The target is an ester cyclase from Halobacteriales.

Target sequence: MKAKEQQFVTEVWNEGNFDRIGDMVSEAYTGHWFGFEDEPVDFDGFKEFIRAVRTGFPDFEMDVEFMFAEEDMIAIGFTAVGTHEGEFMGVPPTGKAGDPVPGIMIHRFENGKVVEGWAVWDALGLMQQLGVIPEKFSLASFLETTLNLTKQDVLKRTGRKA

Starting nanobody, numbered sequentially along the chain: QVQLQESGGGLVQAGGSLRLSCAKSGRTSSVKIMGWFRQAPGKEREFVAAITLRFLLTNYADSVKGRFTILRDKGMNTAYLQMNSLEPEDTAVYYCAATTDVDIGGEDYDFWGQGTQVTVSS

Predicted complex (target, then binder):
């Protein structure tokens, strides 16, 4: 389990070898990604998310910080870094790079492949690094955040891209 | 190449406290976990405690749970072992260890200090 997780981080997340995903993740994959999607993420959704991350952050790099396992399950702590050079989740590129963004995931293995996953990552910290959400609450930060969200909505409605 | 330097060992009365320090230096960016092991005379080296440097997950031997606390500094260059309620059975050479492995439950470490003596008198 642990060697496969490290291999998946290296080959898929960090090198973009999407042809290798099916060797490590079951096509029956179900992902419970809290704070990202209320519905479970399937195999195709997982693959498309990795593509989206690498499109937004072409220099994306995930680093494993801890692992521990019990029976058929493994818990993984990771950090991720990258420069925001492409569109990501509706946010136009900001050119910003920041501190490592932490996350935790749990994977269940069946027949040597990941078949179910649970994940949480610091989406708030990422949005703060990108300037979408303020790092400290204040009236000025509140107004700036409101203006940024309104600008993003206007750009989407007019079809304009940065 | 990682170098580990322990300090803080010494003589203490039973029931007392002692704090060990371990500084890492050299090419340390890949170190993920730091820990402490101990070896009493005539015994095998045994695991005491470990900490993941970034996420602060900890692991303790059953014999020290509730009495010992492993910590690290914000710069992730120094690990500490706070030892409270010390017993004569805690007398040992304490070794700092570090690894690039990410498994908090593992006991195979890549780098080792020279050790510091802790003696608990009755």
């Amino acid at each position: 389990m642990k060697a496969k997780e490290q291999q998946f981080v290296t080959e898929v997340w960090n090198e973009g070898n999407f042809d290798r995903i099916g060797d490590m993740v079951s096509e029956a994959y179900t992902g419970h990604w809290f704070g990202f999607e209320d519905e479970p993420v399937d195999f195709d959704g997982f693959k498309e998310f990795i593509r989206a991350v690498r499109t937004g952050f072409p220099d994306f790099e995930m680093d494993v910080e801890f692992m521990f396992a019990e029976e058929d399950m493994i818990a993984i702590g990771f950090t991720a870094v990258g420069t925001h050079e492409g569109e990501f989740m509706g946010v136009p590129p900001t050119g910003k790079a920041g501190d490592p963004v932490p996350g935790i995931m749990i994977h269940r293995f069946e027949n040597g492949k990941v078949v179910e996953g649970w994940a949480v990552w610091d989406a708030l910290g990422l949005m703060q690094q990108l300037g979408v959400i303020p790092e400290k609450f204040s009236l000025a930060s509140f107004l700036e955040t409101t203006l940024n969200l309104t600008k993003q909505d206007v750009l989407k409605r007019t079809g304009r891209k940065a | 190449q990682v170098q580990l330097q322990e300090s803080g060992g010494g003589l203490v009365q039973a029931g007392g406290s002692l704090r060990l320090s371990c500084a890492k230096s050299g090419r340390t960016s890949s170190v993920k976990i730091m820990g402490w092991f101990r070896q009493a005379p005539g015994k095998e080296r045994e695991f005491v405690a470990a900490i993941t440097l970034r996420f602060l997950l900890t692991n303790y031997a059953d014999s020290v749970k509730g009495r010992f606390t492993i910590l690290r500094d914000k710069g992730m260059n120094t690990a500490y072992l706070q030892m409270n309620s010390l017993e004569p059975e805690d007398t040992a050479v304490y070794y700092c260890a570090a690894t690039t492995d990410v498994d908090i439950g593992g006991e195979d470490y890549d780098f080792w200090g020279q050790g510091t003596q802790v003696t608990v008198s009755s």

Every structure and binding effect described here is a computed prediction, not a measurement.

## Variant 1: F55L and I104D

Binder F55, in CDR2, packs against target E65, F66, G77, F78, P102 and I104, while the binder's own I104, in CDR3, grazes target M67. With F55L and I104D, predicted binding deteriorates sharply relative to the starting design. No reliable pose emerges. Losing the aromatic ring or placing a charge beside methionine could each be costly.

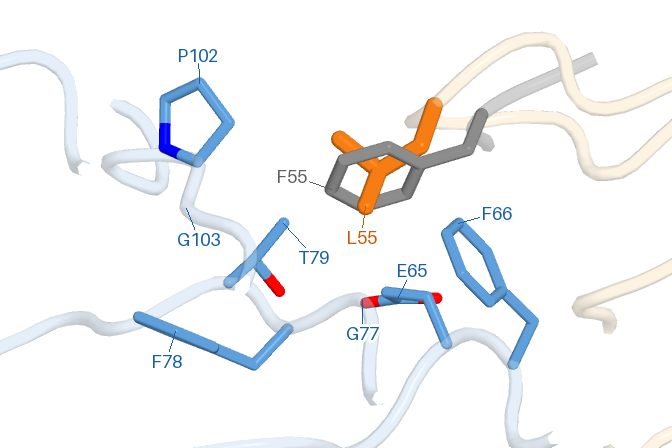
F55L near target E65, F66 and F78, with the old side chain gray, the new one orange and target residues blue. Each close-up shows one of several predicted models, with close polar atoms joined by dashes; the text goes by what most predictions agree on, which may be fewer bonds.

## Variant 2: I104L

This edit swaps the binder isoleucine that brushes target M67 for its isomer. The prediction makes I104L roughly neutral for binding. Leucine forms a backbone-to-backbone hydrogen bond with M67, an interaction that needs no particular side chain and brings no clear gain here. The starting design remains the current lead.

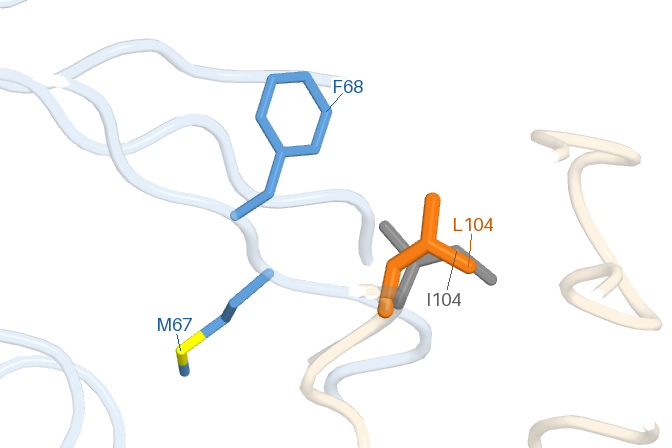
I104L beside target M67 and F68.

## Variant 3: V102R and I104M

Binder V102, in CDR3, packs along target V64, E65, F66 and M67 and shares a backbone hydrogen bond with M67, which binder I104 touches lightly. For the binder carrying V102R and I104M, modelled association is strongly disfavored relative to the current lead. The complex cannot be placed with confidence. A long, charged arginine may fit poorly on this largely nonpolar stretch, although methionine could contribute.

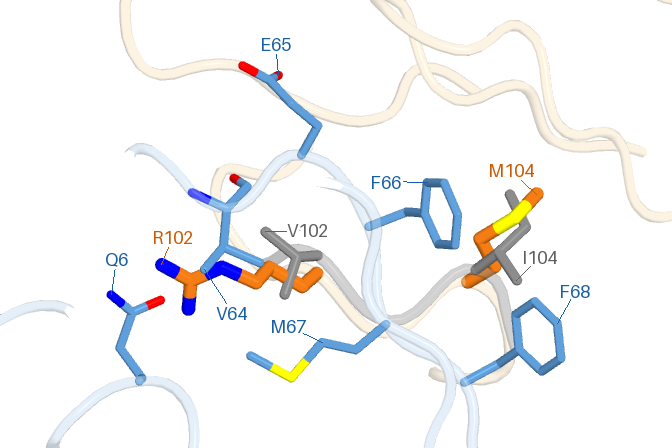
V102R and I104M overlaid on the earlier design's pose, near target V64 to F68.

## Variant 4: D103E

Binder D103, in CDR3, forms a salt bridge with K2 on a target helix. With D103E, predicted binding is essentially unchanged. Glutamate keeps the bridge and adds packing against K2, so the flexible lysine apparently accommodates either length of acid. The edit is not carried forward.

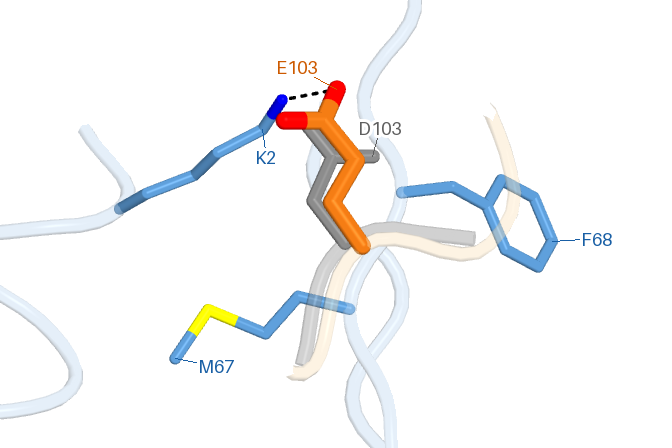
D103E with target K2, M67 and F68.

## Variant 5: T52H

Binder T52, in CDR2, sits at the edge of target F66, scarcely in contact. T52H is predicted to be a heavy loser for binding. No dependable pose results. Light contact need not mean spare room, and the bulkier histidine ring may crowd F66 or the binder's own loop.

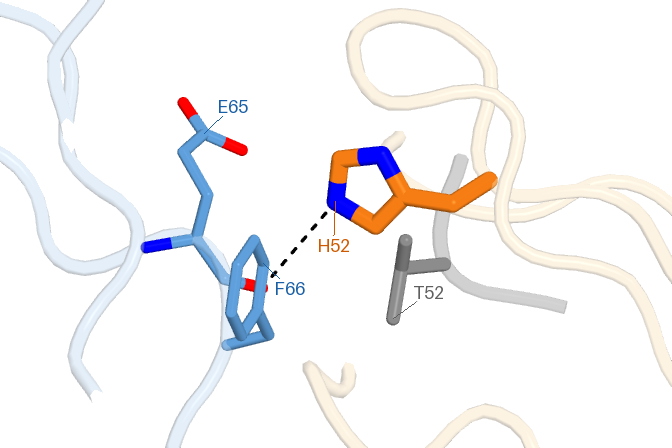
T52H beside target E65 and F66.

## Variant 6: T52G and L57P

Binder T52 skims target F66, and L57, also in CDR2, rests on target F66 and F68. For the binder carrying T52G and L57P, computed association falls far below that of the current lead. Its placement is uncertain. Glycine loosens a backbone and proline restricts it, so either could distort CDR2.

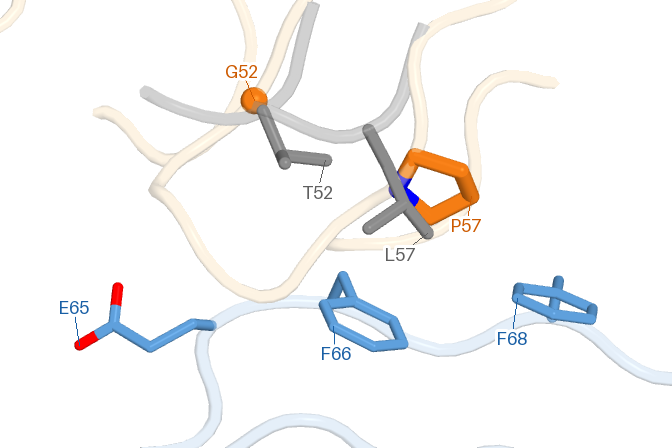
T52G and L57P overlaid on the earlier design's pose, near target E65, F66 and F68.

## Variant 7: R54I

Binder R54, in CDR2, packs on target E65 and T79 and forms a salt bridge with E65. With R54I, predicted binding improves, and this variant becomes the current lead. Isoleucine keeps only the packing on E65, so the contacts alone do not explain the gain. An exposed salt bridge often yields little once the cost of shedding water and immobilizing a long side chain is paid, which may apply here.

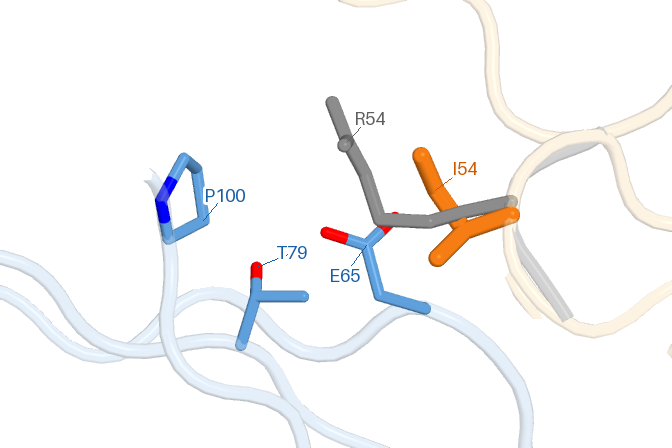
R54I near target E65, T79 and P100.

## Variant 8: L57A

Binder L57 lies against the rings of target F66 and F68. The prediction marks L57A as a major loss for binding compared with the current lead. No credible pose is found. Alanine's lone methyl group is probably too short to cover the two rings, and this single edit suggests that position 57 needs some nonpolar bulk.

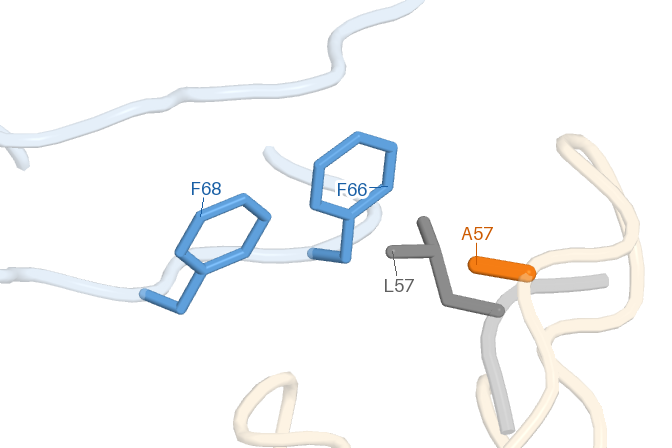
L57A facing target F66 and F68.

## Variant 9: F55W

Binder F55 occupies the site formed by target E65, F66, G77, F78, P102 and I104. For the binder carrying F55W, predicted association is much less favorable than for the current lead. The model gives no trustworthy arrangement. Tryptophan is still aromatic, but its double ring may be too wide for the site.

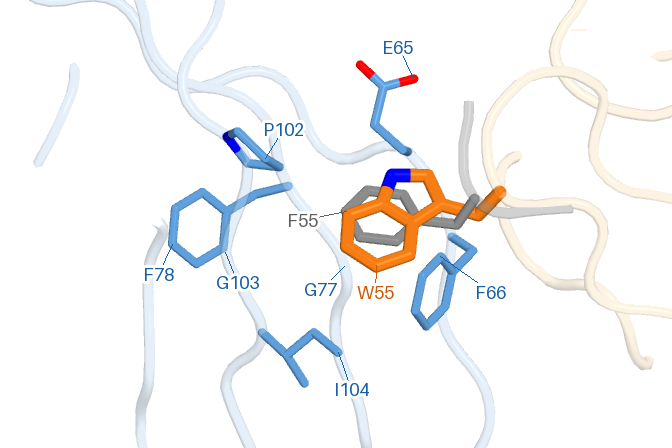
F55W among target E65, F66, G77, F78 and P102 to I104.

## Variant 10: L57S and I104L

Binder L57 covers target F66 and F68, while binder I104 just reaches target M67. With L57S and I104L, modelled binding deteriorates steeply, and no pose is well supported. Because I104L alone was neutral in the starting design, serine is the likelier cause. Small and polar, it offers little to two phenylalanines.

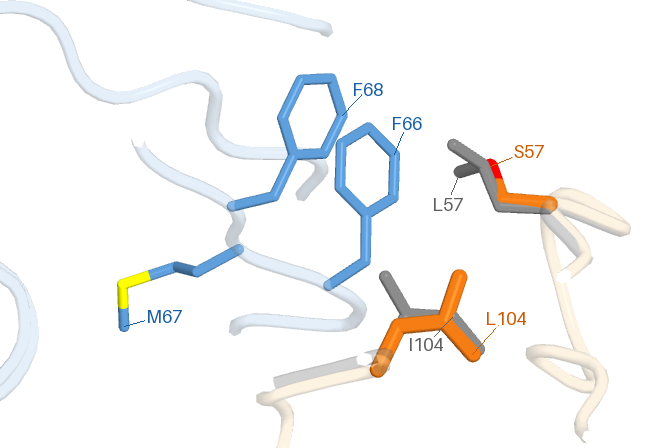
L57S and I104L overlaid on the earlier design's pose, near target F66, M67 and F68.

## Variant 11: F55I

The ring of binder F55 reaches from target E65 and F66 across to P102 and I104. F55I comes out as a large predicted setback for binding. The binder has no convincing placement. Isoleucine is hydrophobic, but its shorter, branched shape probably cannot reproduce the packing of a flat ring over target G77.

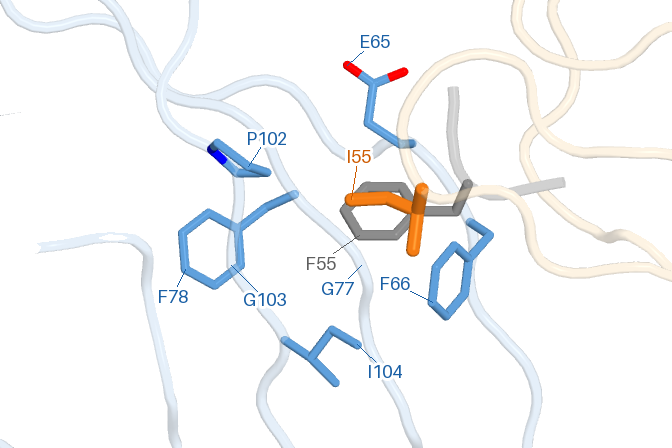
F55I among target E65, F66, G77, F78 and P102 to I104.

## Variant 12: F55L and L57I

Binder F55 and L57 both contact target F66, with the first extending toward F78 and the second toward F68. For the binder carrying F55L and L57I, computed association is heavily disfavored against the current lead. Again the pose is unresolved. The earlier results at position 55 cast suspicion on F55L, leaving the effect of L57I unknown.

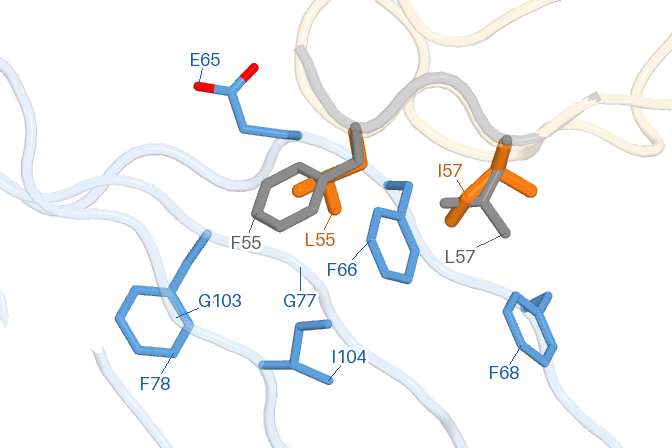
F55L and L57I overlaid on the earlier design's pose, near target F66, F68 and F78.

## Variant 13: V102P

Binder V102 runs along the target strand from V64 to M67, with a backbone hydrogen bond to M67. With V102P, predicted binding improves, and the edit joins R54I in the current lead.

Proline retains the packing and the hydrogen bond. It has no backbone NH, so it presumably accepts that bond through its carbonyl. Elsewhere, binder T52 now packs on target F66, and binder I104 gains packing on F68 and a backbone hydrogen bond with M67. The proline ring may hold CDR3 in a shape that suits the strand.

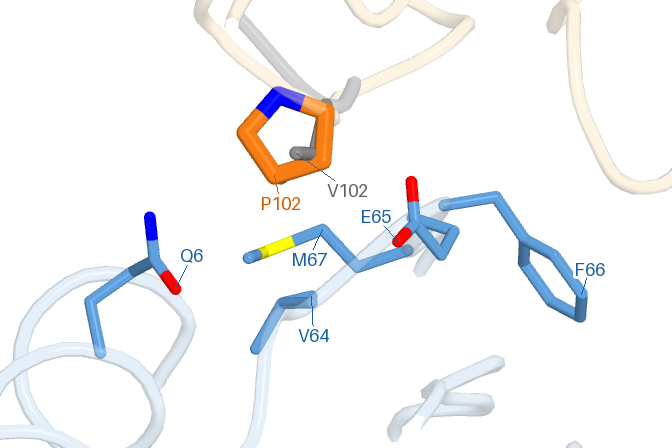
V102P with target Q6 and V64 to M67.

## Variant 14: T52A and L57V

In the current lead, binder T52 packs on target F66, and L57 on F66 and F68. The pair T52A and L57V is a predicted winner for binding, and both edits enter the current lead.

Alanine only brushes target E65 and F66, while valine still packs on both phenylalanines. Trimming the two side chains may let CDR2 settle more comfortably while keeping enough nonpolar surface at 57. The contacts show no obvious gain, however, and neither edit can be credited alone.

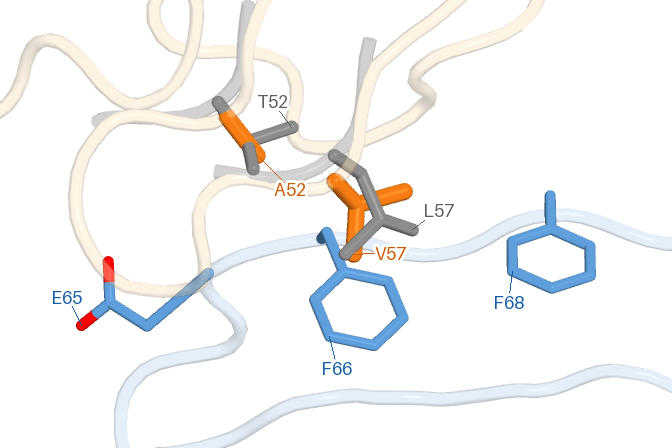
T52A and L57V beside target E65, F66 and F68.

## Variant 15: F55L and P102S

Binder F55 now contacts target G103 as well as its earlier partners, and binder P102 packs on target Q6 and V64 to M67. For the binder carrying F55L and P102S, predicted association is far less favorable than for the current lead.

Leucine keeps target E65, F66 and G77 but loses F78, P102, G103 and I104. Serine retains the backbone bond to M67 but no longer packs on Q6 or M67. Binder K32 gains contact with target V64. The thinner packing at both edited sites probably explains the decline, though their shares cannot be separated.

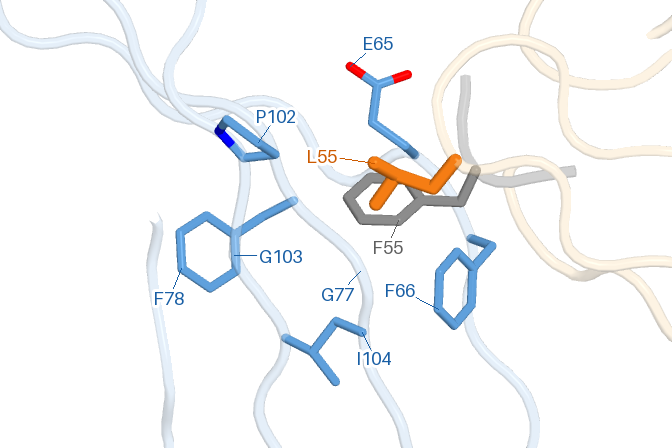
F55L among target E65, F66, G77, F78 and P102 to I104.

## Variant 16: K32S and F55Y

Binder K32, in CDR1, packs on target E65 and forms a salt bridge with it, while F55 fills its site beside target G77 and F78. With K32S and F55Y, modelled binding deteriorates greatly relative to the current lead.

Serine loses the bridge and only grazes target V64 and E65. Tyrosine hydrogen-bonds to the backbone of target F78 and G103 but loses packing on target P102 and G103. The new bonds may not repay the cost of burying a hydroxyl, or the missing charge pair may dominate.

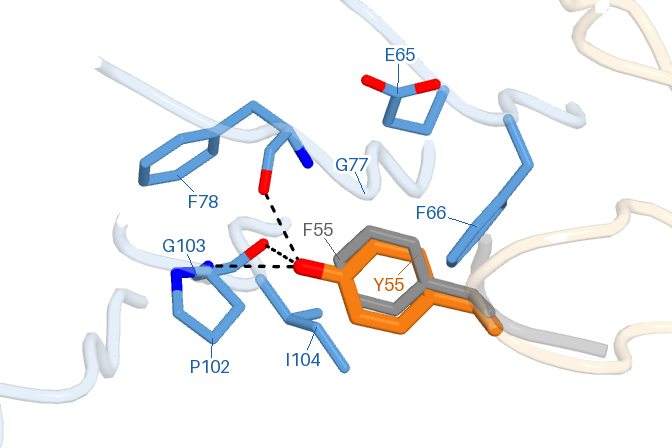
F55Y among target E65, F66, G77, F78 and P102 to I104.

## The resulting design

The best design is variant 14, which carries T52A, R54I, L57V and V102P. Its predicted binding is far better than that of the starting nanobody, and its modelled interface is moderately confident.

Final sequence: QVQLQESGGGLVQAGGSLRLSCAKSGRTSSVKIMGWFRQAPGKEREFVAAIALIFLVTNYADSVKGRFTILRDKGMNTAYLQMNSLEPEDTAVYYCAATTDPDIGGEDYDFWGQGTQVTVSS

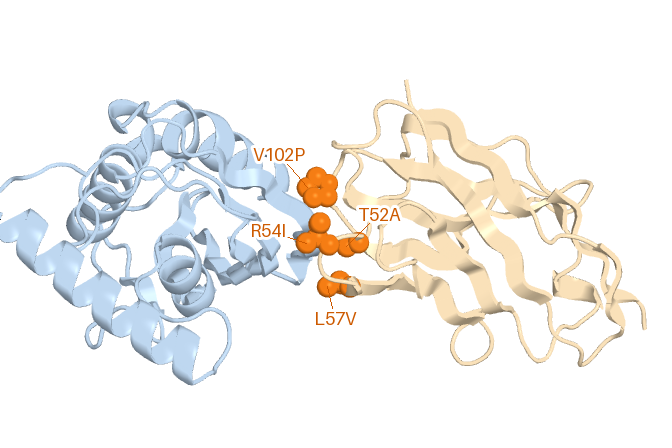
The whole final complex, with the target pale blue, the binder pale orange and side chains that differ from the start as orange spheres.

## What the target wants

The predictions favor a binder that covers the target strand from V64 to F68 with closely fitted nonpolar side chains. Phenylalanine at binder position 55 appears central, bridging to target G77, F78 and P102 to I104. Every variant replacing it fares much worse, although only tryptophan and isoleucine are tested alone.

Position 57 favors a medium-sized hydrophobe against target F66 and F68, either leucine or valine, the latter tested only with alanine at 52. Position 52 appears to suit a small side chain, and at 54 isoleucine outperforms arginine despite the lost salt bridge. In CDR3, proline at 102 is preferred, with backbone hydrogen bonds from positions 102 and 104 to target M67. Position 104 accepts isoleucine or leucine. Either acid at 103 pairs with target K2, and keeping binder K32 opposite target E65 is prudent, though its value is not isolated.

The predictions argue against reshaping F55, shrinking position 57 to alanine or serine, and placing histidine at 52. Glycine at 52, proline at 57, arginine or serine at 102, and aspartate or methionine at 104 warrant caution, since they appear only in unfavorable pairs.